Researcher: The target is an anti-sigma factor antagonist from Streptosporangium: MTRLSVTVSDHSQFSVVSLIGDLDKLSAPQFEEALAGLLTQGRVRIIIDTAGLGFCDSTGVWALLTTMRRAYEQNGWLRLAGVHGFLGRLLELTRLGEAFPIDPDVGESLRQASAGSVSAS

The starting nanobody, numbered sequentially along its chain, is: QVQLVESGGGMVQPGGSLRLSCAASGFTFSDSIMSWVRRAPGKGPEWVSYILPVRDIGLYADSVKGRFTISRDNAKNTLYLQMNSLKPEDTALYYCARYNLKLLLPDYWGQGTQVTVSS

This is the structural model for those sequences.
Amino acid sequence: MTRLSVTVSDHSQFSVVSLIGDLDKLSAPQFEEALAGLLTQGRVRIIIDTAGLGFCDSTGVWALLTTMRRAYEQNGWLRLAGVHGFLGRLLELTRLGEAFPIDPDVGESLRQASAGSVSAS
Amino acid sequence: QVQLVESGGGMVQPGGSLRLSCAASGFTFSDSIMSWVRRAPGKGPEWVSYILPVRDIGLYADSVKGRFTISRDNAKNTLYLQMNSLKPEDTALYYCARYNLKLLLPDYWGQGTQVTVSS
Repeated sequence: MTRLSVTVSDHSQFSVVSLIGDLDKLSAPQFEEALAGLLTQGRVRIIIDTAGLGFCDSTGVWALLTTMRRAYEQNGWLRLAGVHGFLGRLLELTRLGEAFPIDPDVGESLRQASAGSVSAS
Repeated sequence: QVQLVESGGGMVQPGGSLRLSCAASGFTFSDSIMSWVRRAPGKGPEWVSYILPVRDIGLYADSVKGRFTISRDNAKNTLYLQMNSLKPEDTALYYCARYNLKLLLPDYWGQGTQVTVSS
């Protein structure tokens, strides 16, 4: 059952992965499979847009953490955008909020990722 | 069988330093979230620090941030806590624990090592 929509938008230097629905014990395998596909293709610089998440449990947080680990192992990175609601509360409860690079929204993530690739003169 | 054995506690003056160690066995240490938890006299457990399996990123409680450094040696299956600028408030029994994020709780603990900060 697809209670999670995973949509990938490609940019020249990174991918935006938009999540709508629930990231939890039931949907985490779907998320992990989609992200494994990106990583296998060498798309290792990832912004996860979480603005559309209605629910997240601790299995979902673990999936985000392990995906970030895999991206770093391939010399990439992972950022979260639009953290709120259940995901935000879980990151606070587990004290993992500082583990992730978090931006207020995907627009800011795009500015951060683009600034990193553009010389600041 | 999971085992966690802490060592390195002791008595130290305020402003001093200590380094705690935790020998781990019975699981894939490098894949785990490891933590330090302390219990001061008359208080419940207080989380001190995590070390993550993501580039060994260390996370800290506000009360110890800037003074304590968590690290590990994956080849030796050993977790460390470097404690600098110690205060009397840091006096506690310090436990090494493996944190299970899916269960939202530590699933294995050591016996603890005592740290006492006093003049």

Modeller: All structures and binding effects here are computed predictions, not measurements.

Researcher: The first variant is S30R+P53K. The binder's Ser30, in CDR1, grazes target Arg69, while Pro53, in CDR2, rests against that arginine and makes a backbone hydrogen bond to it. What happens?

Modeller: The pair is predicted to be severely damaging, so the starting design remains the template, our best so far. No reliable pose emerges. Added positive charges may repel Arg69, or the loop may need proline's rigidity, but the effects cannot be separated.

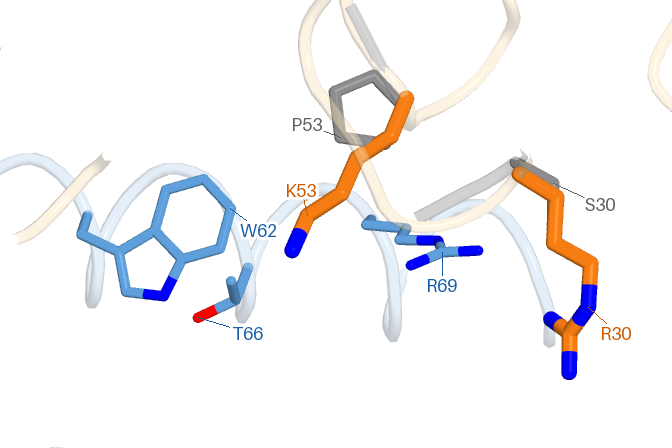
S30R+P53K is overlaid on the earlier pose near target Trp62, Thr66 and Arg69, with old side chains gray, new ones orange and target residues blue. Here and below, any dashes link polar atoms that lie close in one sampled model; the description keeps to bonds found in a majority of the models.

Researcher: What about K102L in CDR3? Lys102 lies against target Trp62 and has a backbone hydrogen bond to Ser58.

Modeller: It is predicted to be tolerated, without a gain, so the template stays. Leucine keeps both contacts and adds target Thr59, suggesting that lysine's charge is dispensable.

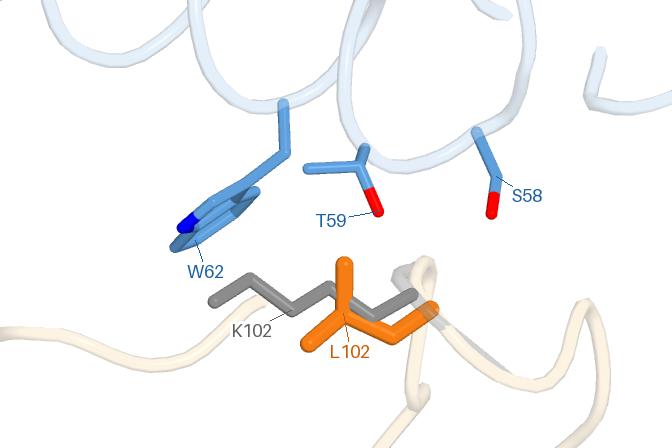
K102L is shown with target Ser58, Thr59 and Trp62.

Researcher: Its neighbour Leu101 touches target Val61, Trp62 and Leu96. How does L101W fare?

Modeller: It is expected to hurt badly. Tryptophan contacts target Ser58 and Trp62, with a backbone hydrogen bond to the serine, but leaves Val61 and Leu96. Binder Lys102 also loses Trp62. The ring is probably too bulky for the hydrophobic space that leucine fills.

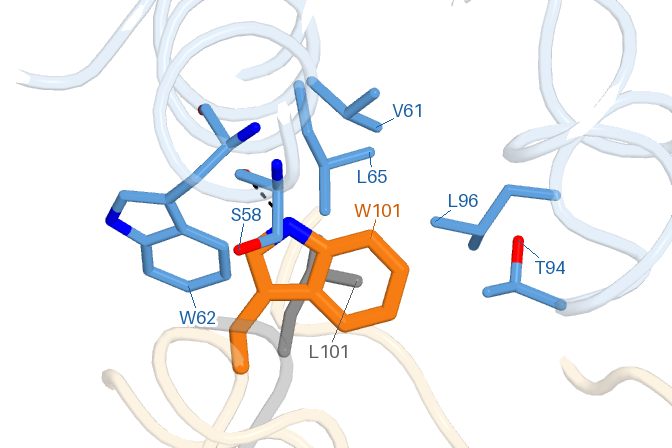
L101W appears among target Ser58, Val61, Trp62, Leu65, Thr94 and Leu96.

Researcher: Tyr99, also in CDR3, only brushes target Thr94. What does Y99N do?

Modeller: The predicted damage is large, and the complex has no dependable pose. So faint a contact doesn't explain that; perhaps the aromatic ring supports the loop's shape.

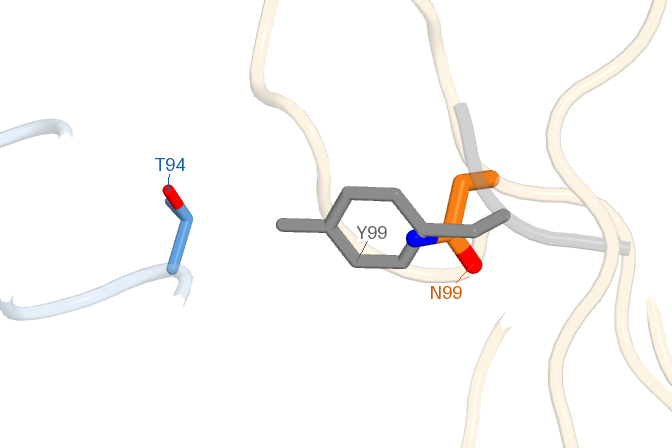
Y99N is shown beside target Thr94.

Researcher: In CDR2, Leu59 sits against target Leu96 and Glu98. And with L59T?

Modeller: That substitution is expected to hurt greatly. Threonine keeps Glu98 but loses Leu96, probably because it is too short to cover that hydrophobic surface.

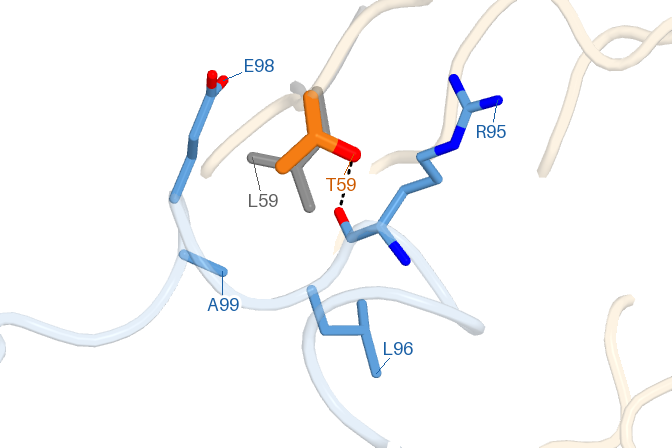
L59T is shown with target Arg95, Leu96, Glu98 and Ala99.

Researcher: How about L59N, replacing the same leucine against target Leu96 and Glu98?

Modeller: It too is predicted to be very damaging, and its placement is uncertain. Asparagine resembles leucine in shape but is polar, which suggests that hydrophobicity matters here.

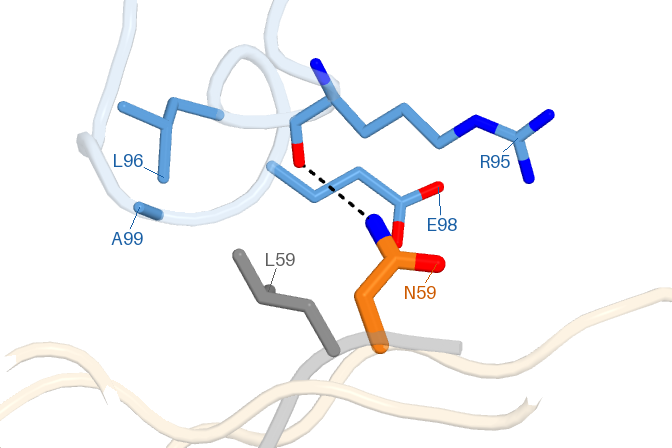
L59N appears beside target Arg95, Leu96, Glu98 and Ala99.

Researcher: Next is L52I+K102L. The binder's Leu52, in CDR2, touches target Leu96, and its Lys102 contacts target Ser58 and Trp62.

Modeller: This variant is predicted to be advantageous and becomes the template. Ile52 reaches target Leu65 as well as Leu96. Leu102 keeps the backbone bond to Ser58 and touches Thr59 instead of Trp62. Since K102L alone is neutral, the gain probably involves isoleucine's branching suiting the target's leucines, by itself or together with Leu102.

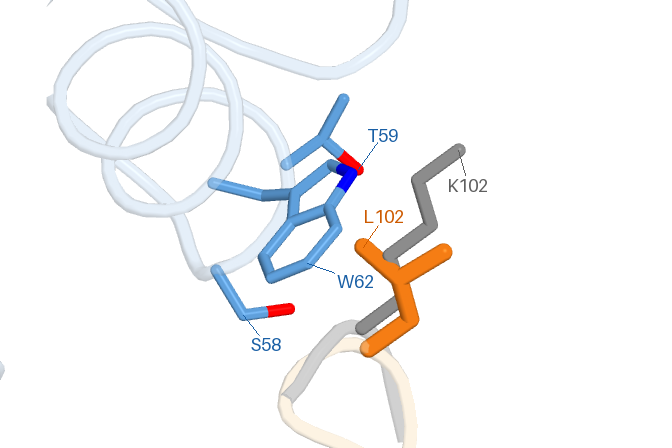
The K102L substitution of this pair is shown with target Ser58, Thr59 and Trp62.

Researcher: With binder Ile52 now against target Leu65 and Leu96, what follows from I52S?

Modeller: Expected binding suffers heavily, and no convincing pose is found. A small polar serine presumably leaves a gap over those leucines.

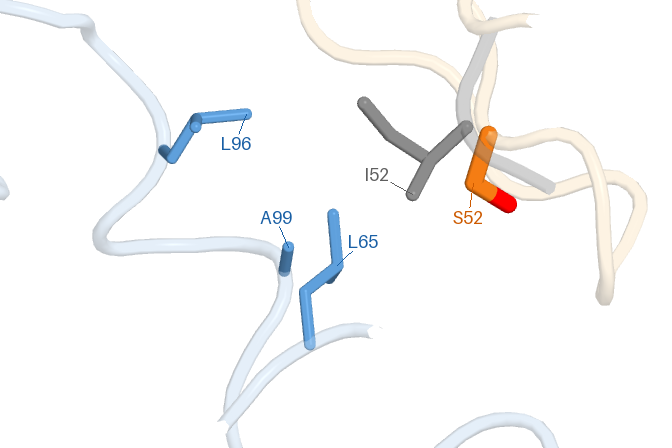
I52S is overlaid on the earlier pose near target Leu65, Leu96 and Ala99.

Researcher: Ile57 in CDR2 scarcely reaches target Ala99. What is the prediction for I57R?

Modeller: It is expected to help, and it joins the template. Arg57 hydrogen-bonds to the backbone of target Glu98 and Ala99, where its long side chain probably finds carbonyls exposed at a helix end. Meanwhile, binder Ile52 trades target Leu96 for Ala99, and binder Leu104 gains target Leu90.

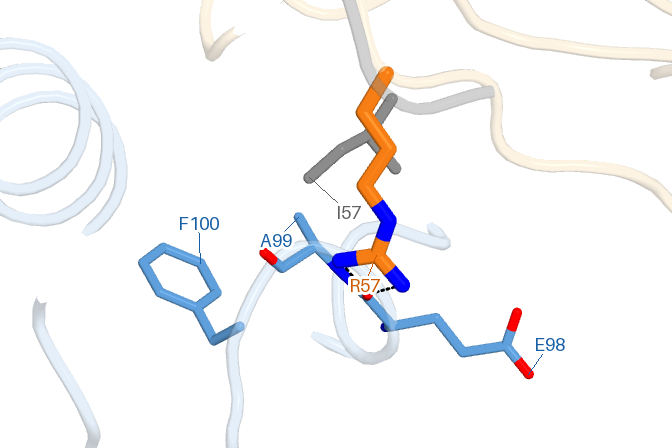
I57R is shown with target Glu98, Ala99 and Phe100.

Researcher: And T28A? Thr28 in CDR1 has no consistent contact with the target.

Modeller: Predicted binding hardly changes, so the template keeps threonine. Alanine makes no lasting contact either, as fits a position outside the interface.

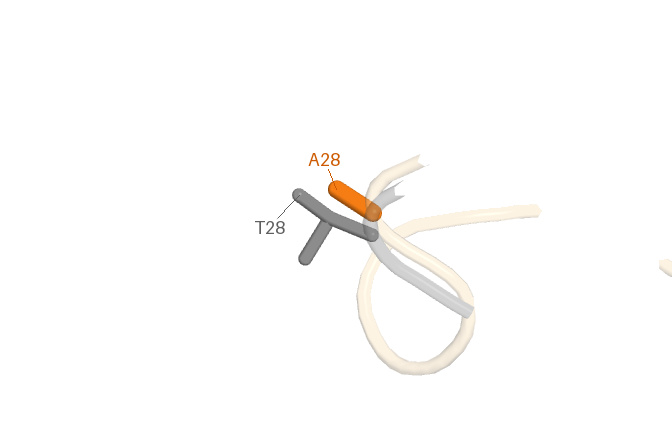
T28A is shown with no target residue close enough to draw.

Researcher: Arg55 in CDR2 leans on target Tyr72. How does R55G compare?

Modeller: It is predicted to be tolerated, but is not carried forward. Glycine only skims Tyr72, while binder Leu102 picks up target Trp62. Either the arginine contributes little or the new contact compensates.

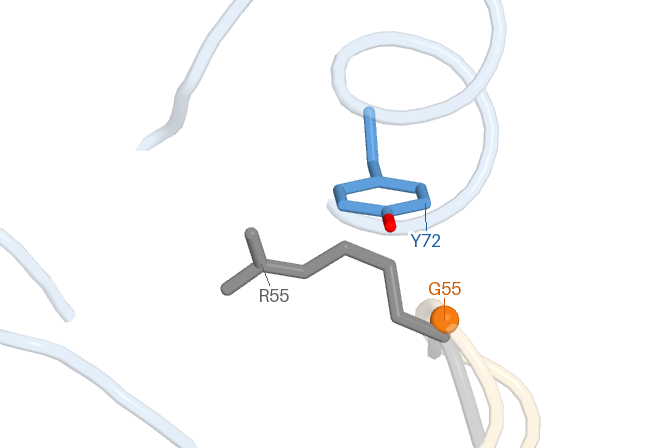
R55G appears beside target Tyr72.

Researcher: Binder Leu59 now touches target Leu96, Glu98 and Ala99. What about L59V?

Modeller: Valine is expected to hurt severely. It retains only Glu98. Binder Tyr50 also loses target Arg95 and Leu96, and binder Arg57 loses its bond to Ala99. Taken with threonine and asparagine, this suggests that the position needs both reach and hydrophobicity, partly to keep its neighbours seated.

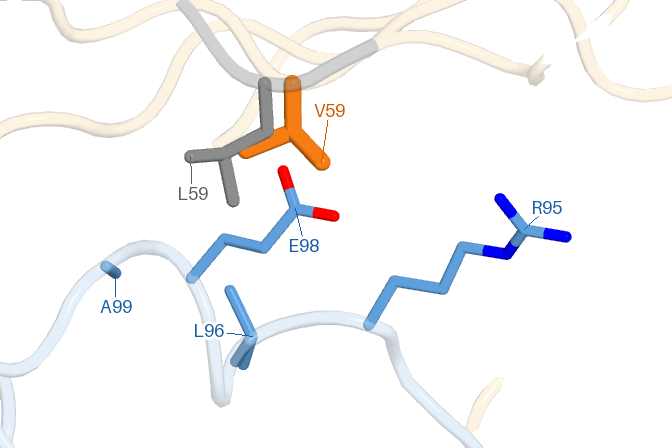
L59V is shown with target Arg95, Leu96, Glu98 and Ala99.

Researcher: What does S30E do, where the binder's serine just grazes target Arg69?

Modeller: The prediction is neutral, and the template stands. Glutamate also only grazes Arg69, forming no salt bridge. An opposite charge nearby is apparently not enough.

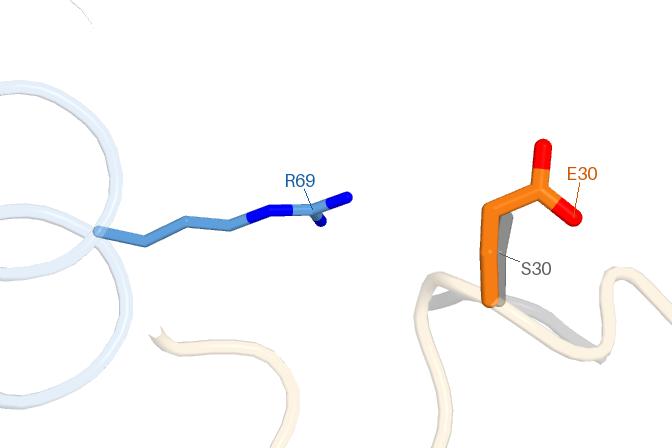
S30E appears near target Arg69.

Researcher: Binder Pro53 has its backbone hydrogen bond to target Arg69. How does P53Q turn out?

Modeller: It is predicted to be highly damaging. Glutamine lies against target Trp62 and Arg69, but the hydrogen bond is gone. Proline's ring may hold the backbone in position for that bond, which could also account for the S30R+P53K result.

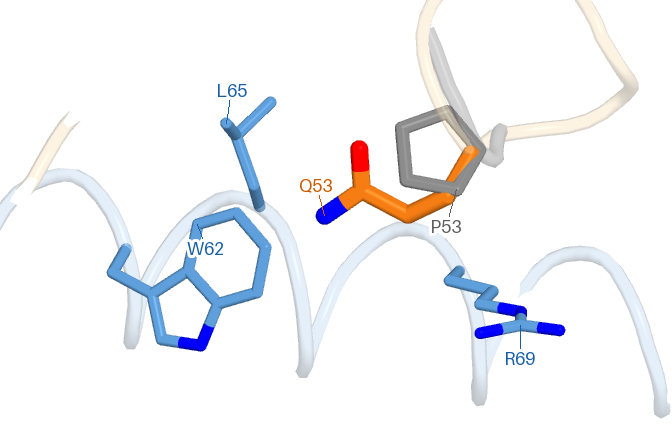
P53Q is shown with target Trp62, Leu65 and Arg69.

Researcher: Pro106 in CDR3 makes no persistent target contact. What happens with P106Y?

Modeller: This substitution is predicted to be advantageous and enters the template. Tyrosine has no stable target contact either, although binder Leu102 gains target Trp62. The benefit may be indirect, through the loop's conformation, but the contacts don't settle it.

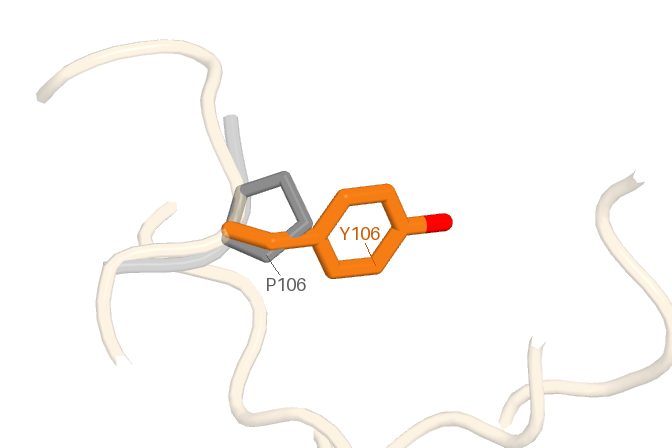
P106Y is shown with no target residue within drawing range.

Researcher: Consider I33M+P53H. The binder's Ile33, in CDR1, and Pro53 both touch target Trp62, and the proline has its backbone bond to Arg69.

Modeller: Together they are expected to hurt a great deal. Met33 touches target Trp62 and Leu96, His53 touches Trp62, Leu65 and Arg69, and binder Leu101 adds packing against Ser58. Yet the bond to Arg69 disappears, as do the binder-to-target links from Tyr50 to Leu96, Arg57 to Ala99 and Leu102 to Trp62. Losing proline is a plausible cause, given P53Q, though methionine may contribute.

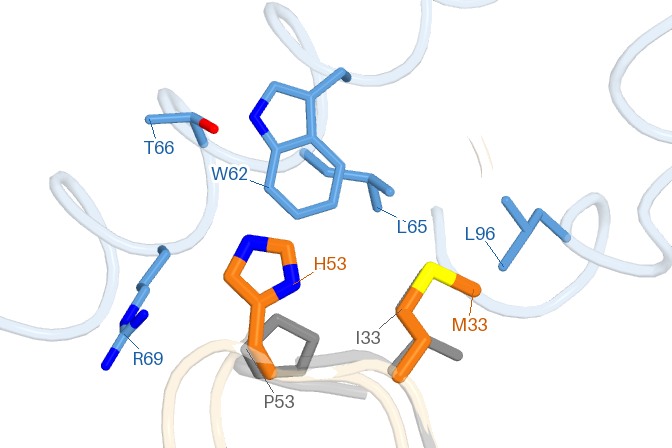
I33M+P53H appears with target Trp62, Leu65, Thr66, Arg69 and Leu96.

Researcher: And S30G, at the binder serine that brushes target Arg69?

Modeller: Glycine is predicted to be tolerated, leaving the template unchanged. It stays at the fringe of Arg69, and binder Arg57 adds packing against target Ala99. The serine hydroxyl seems unimportant.

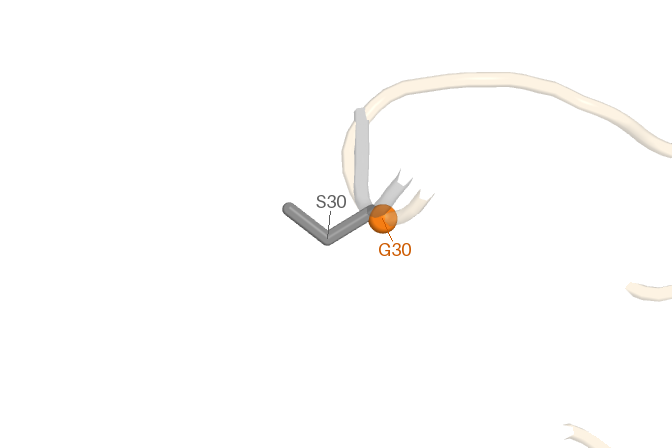
S30G is shown with no target residue drawn.

Researcher: What about I52E+L101I? Binder Ile52 touches target Ala99. Binder Leu101 nestles among target Val61, Trp62, Thr94 and Leu96, with a backbone hydrogen bond to Ser58.

Modeller: The variant is predicted to be strongly damaging and has no trustworthy pose. Glutamate may bring charge into hydrophobic surroundings, and isoleucine may fit poorly at 101, but neither substitution is isolated.

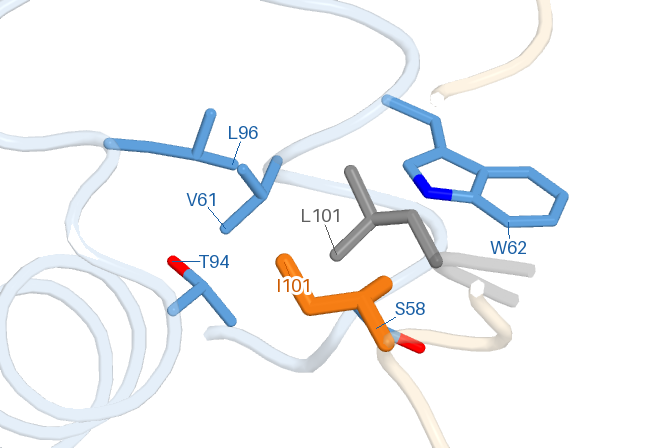
The L101I substitution of this pair is shown with target Ser58, Val61, Trp62, Thr94 and Leu96.

Researcher: Which design is best overall?

Modeller: The template carrying L52I+I57R+K102L+P106Y is predicted to bind far better than the start, with a confidently modelled interface: QVQLVESGGGMVQPGGSLRLSCAASGFTFSDSIMSWVRRAPGKGPEWVSYIIPVRDRGLYADSVKGRFTISRDNAKNTLYLQMNSLKPEDTALYYCARYNLLLLLYDYWGQGTQVTVSS

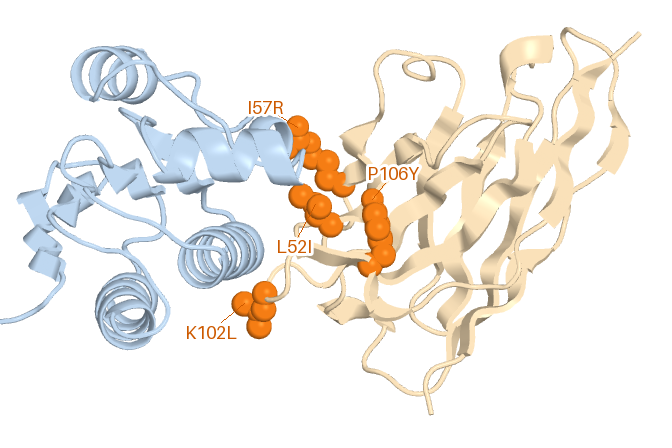
The whole complex shows the target in pale blue and the binder in pale orange, with side chains that differ from the start as orange spheres.

Researcher: What does this target want from a binder?

Modeller: The predictions favor closely fitted aliphatic side chains over the target's Val61, Trp62, Leu65, Leu96 and Ala99. On the binder, that means leucine at 59 and 101 and isoleucine at 52. They also favor proline at 53, with its backbone bond to target Arg69, and arginine at 57, reaching the backbone of target Glu98 and Ala99. Tyrosines at binder positions 99 and 106 appear to help indirectly.

The modelled interface also has salt bridges from binder Asp31 and Lys65 to target Arg69 and Glu98, respectively, plus packing by binder Ile33, Trp47, Tyr50, Val54 and Leu104, though no variant isolates their contributions. Binder positions 28, 30, 55 and 102 accept some change. The predictions argue against shorter or polar residues at 59, serine at 52, a bulky ring at 101, asparagine at 99 and replacing Pro53, even when the replacement touches more of the target.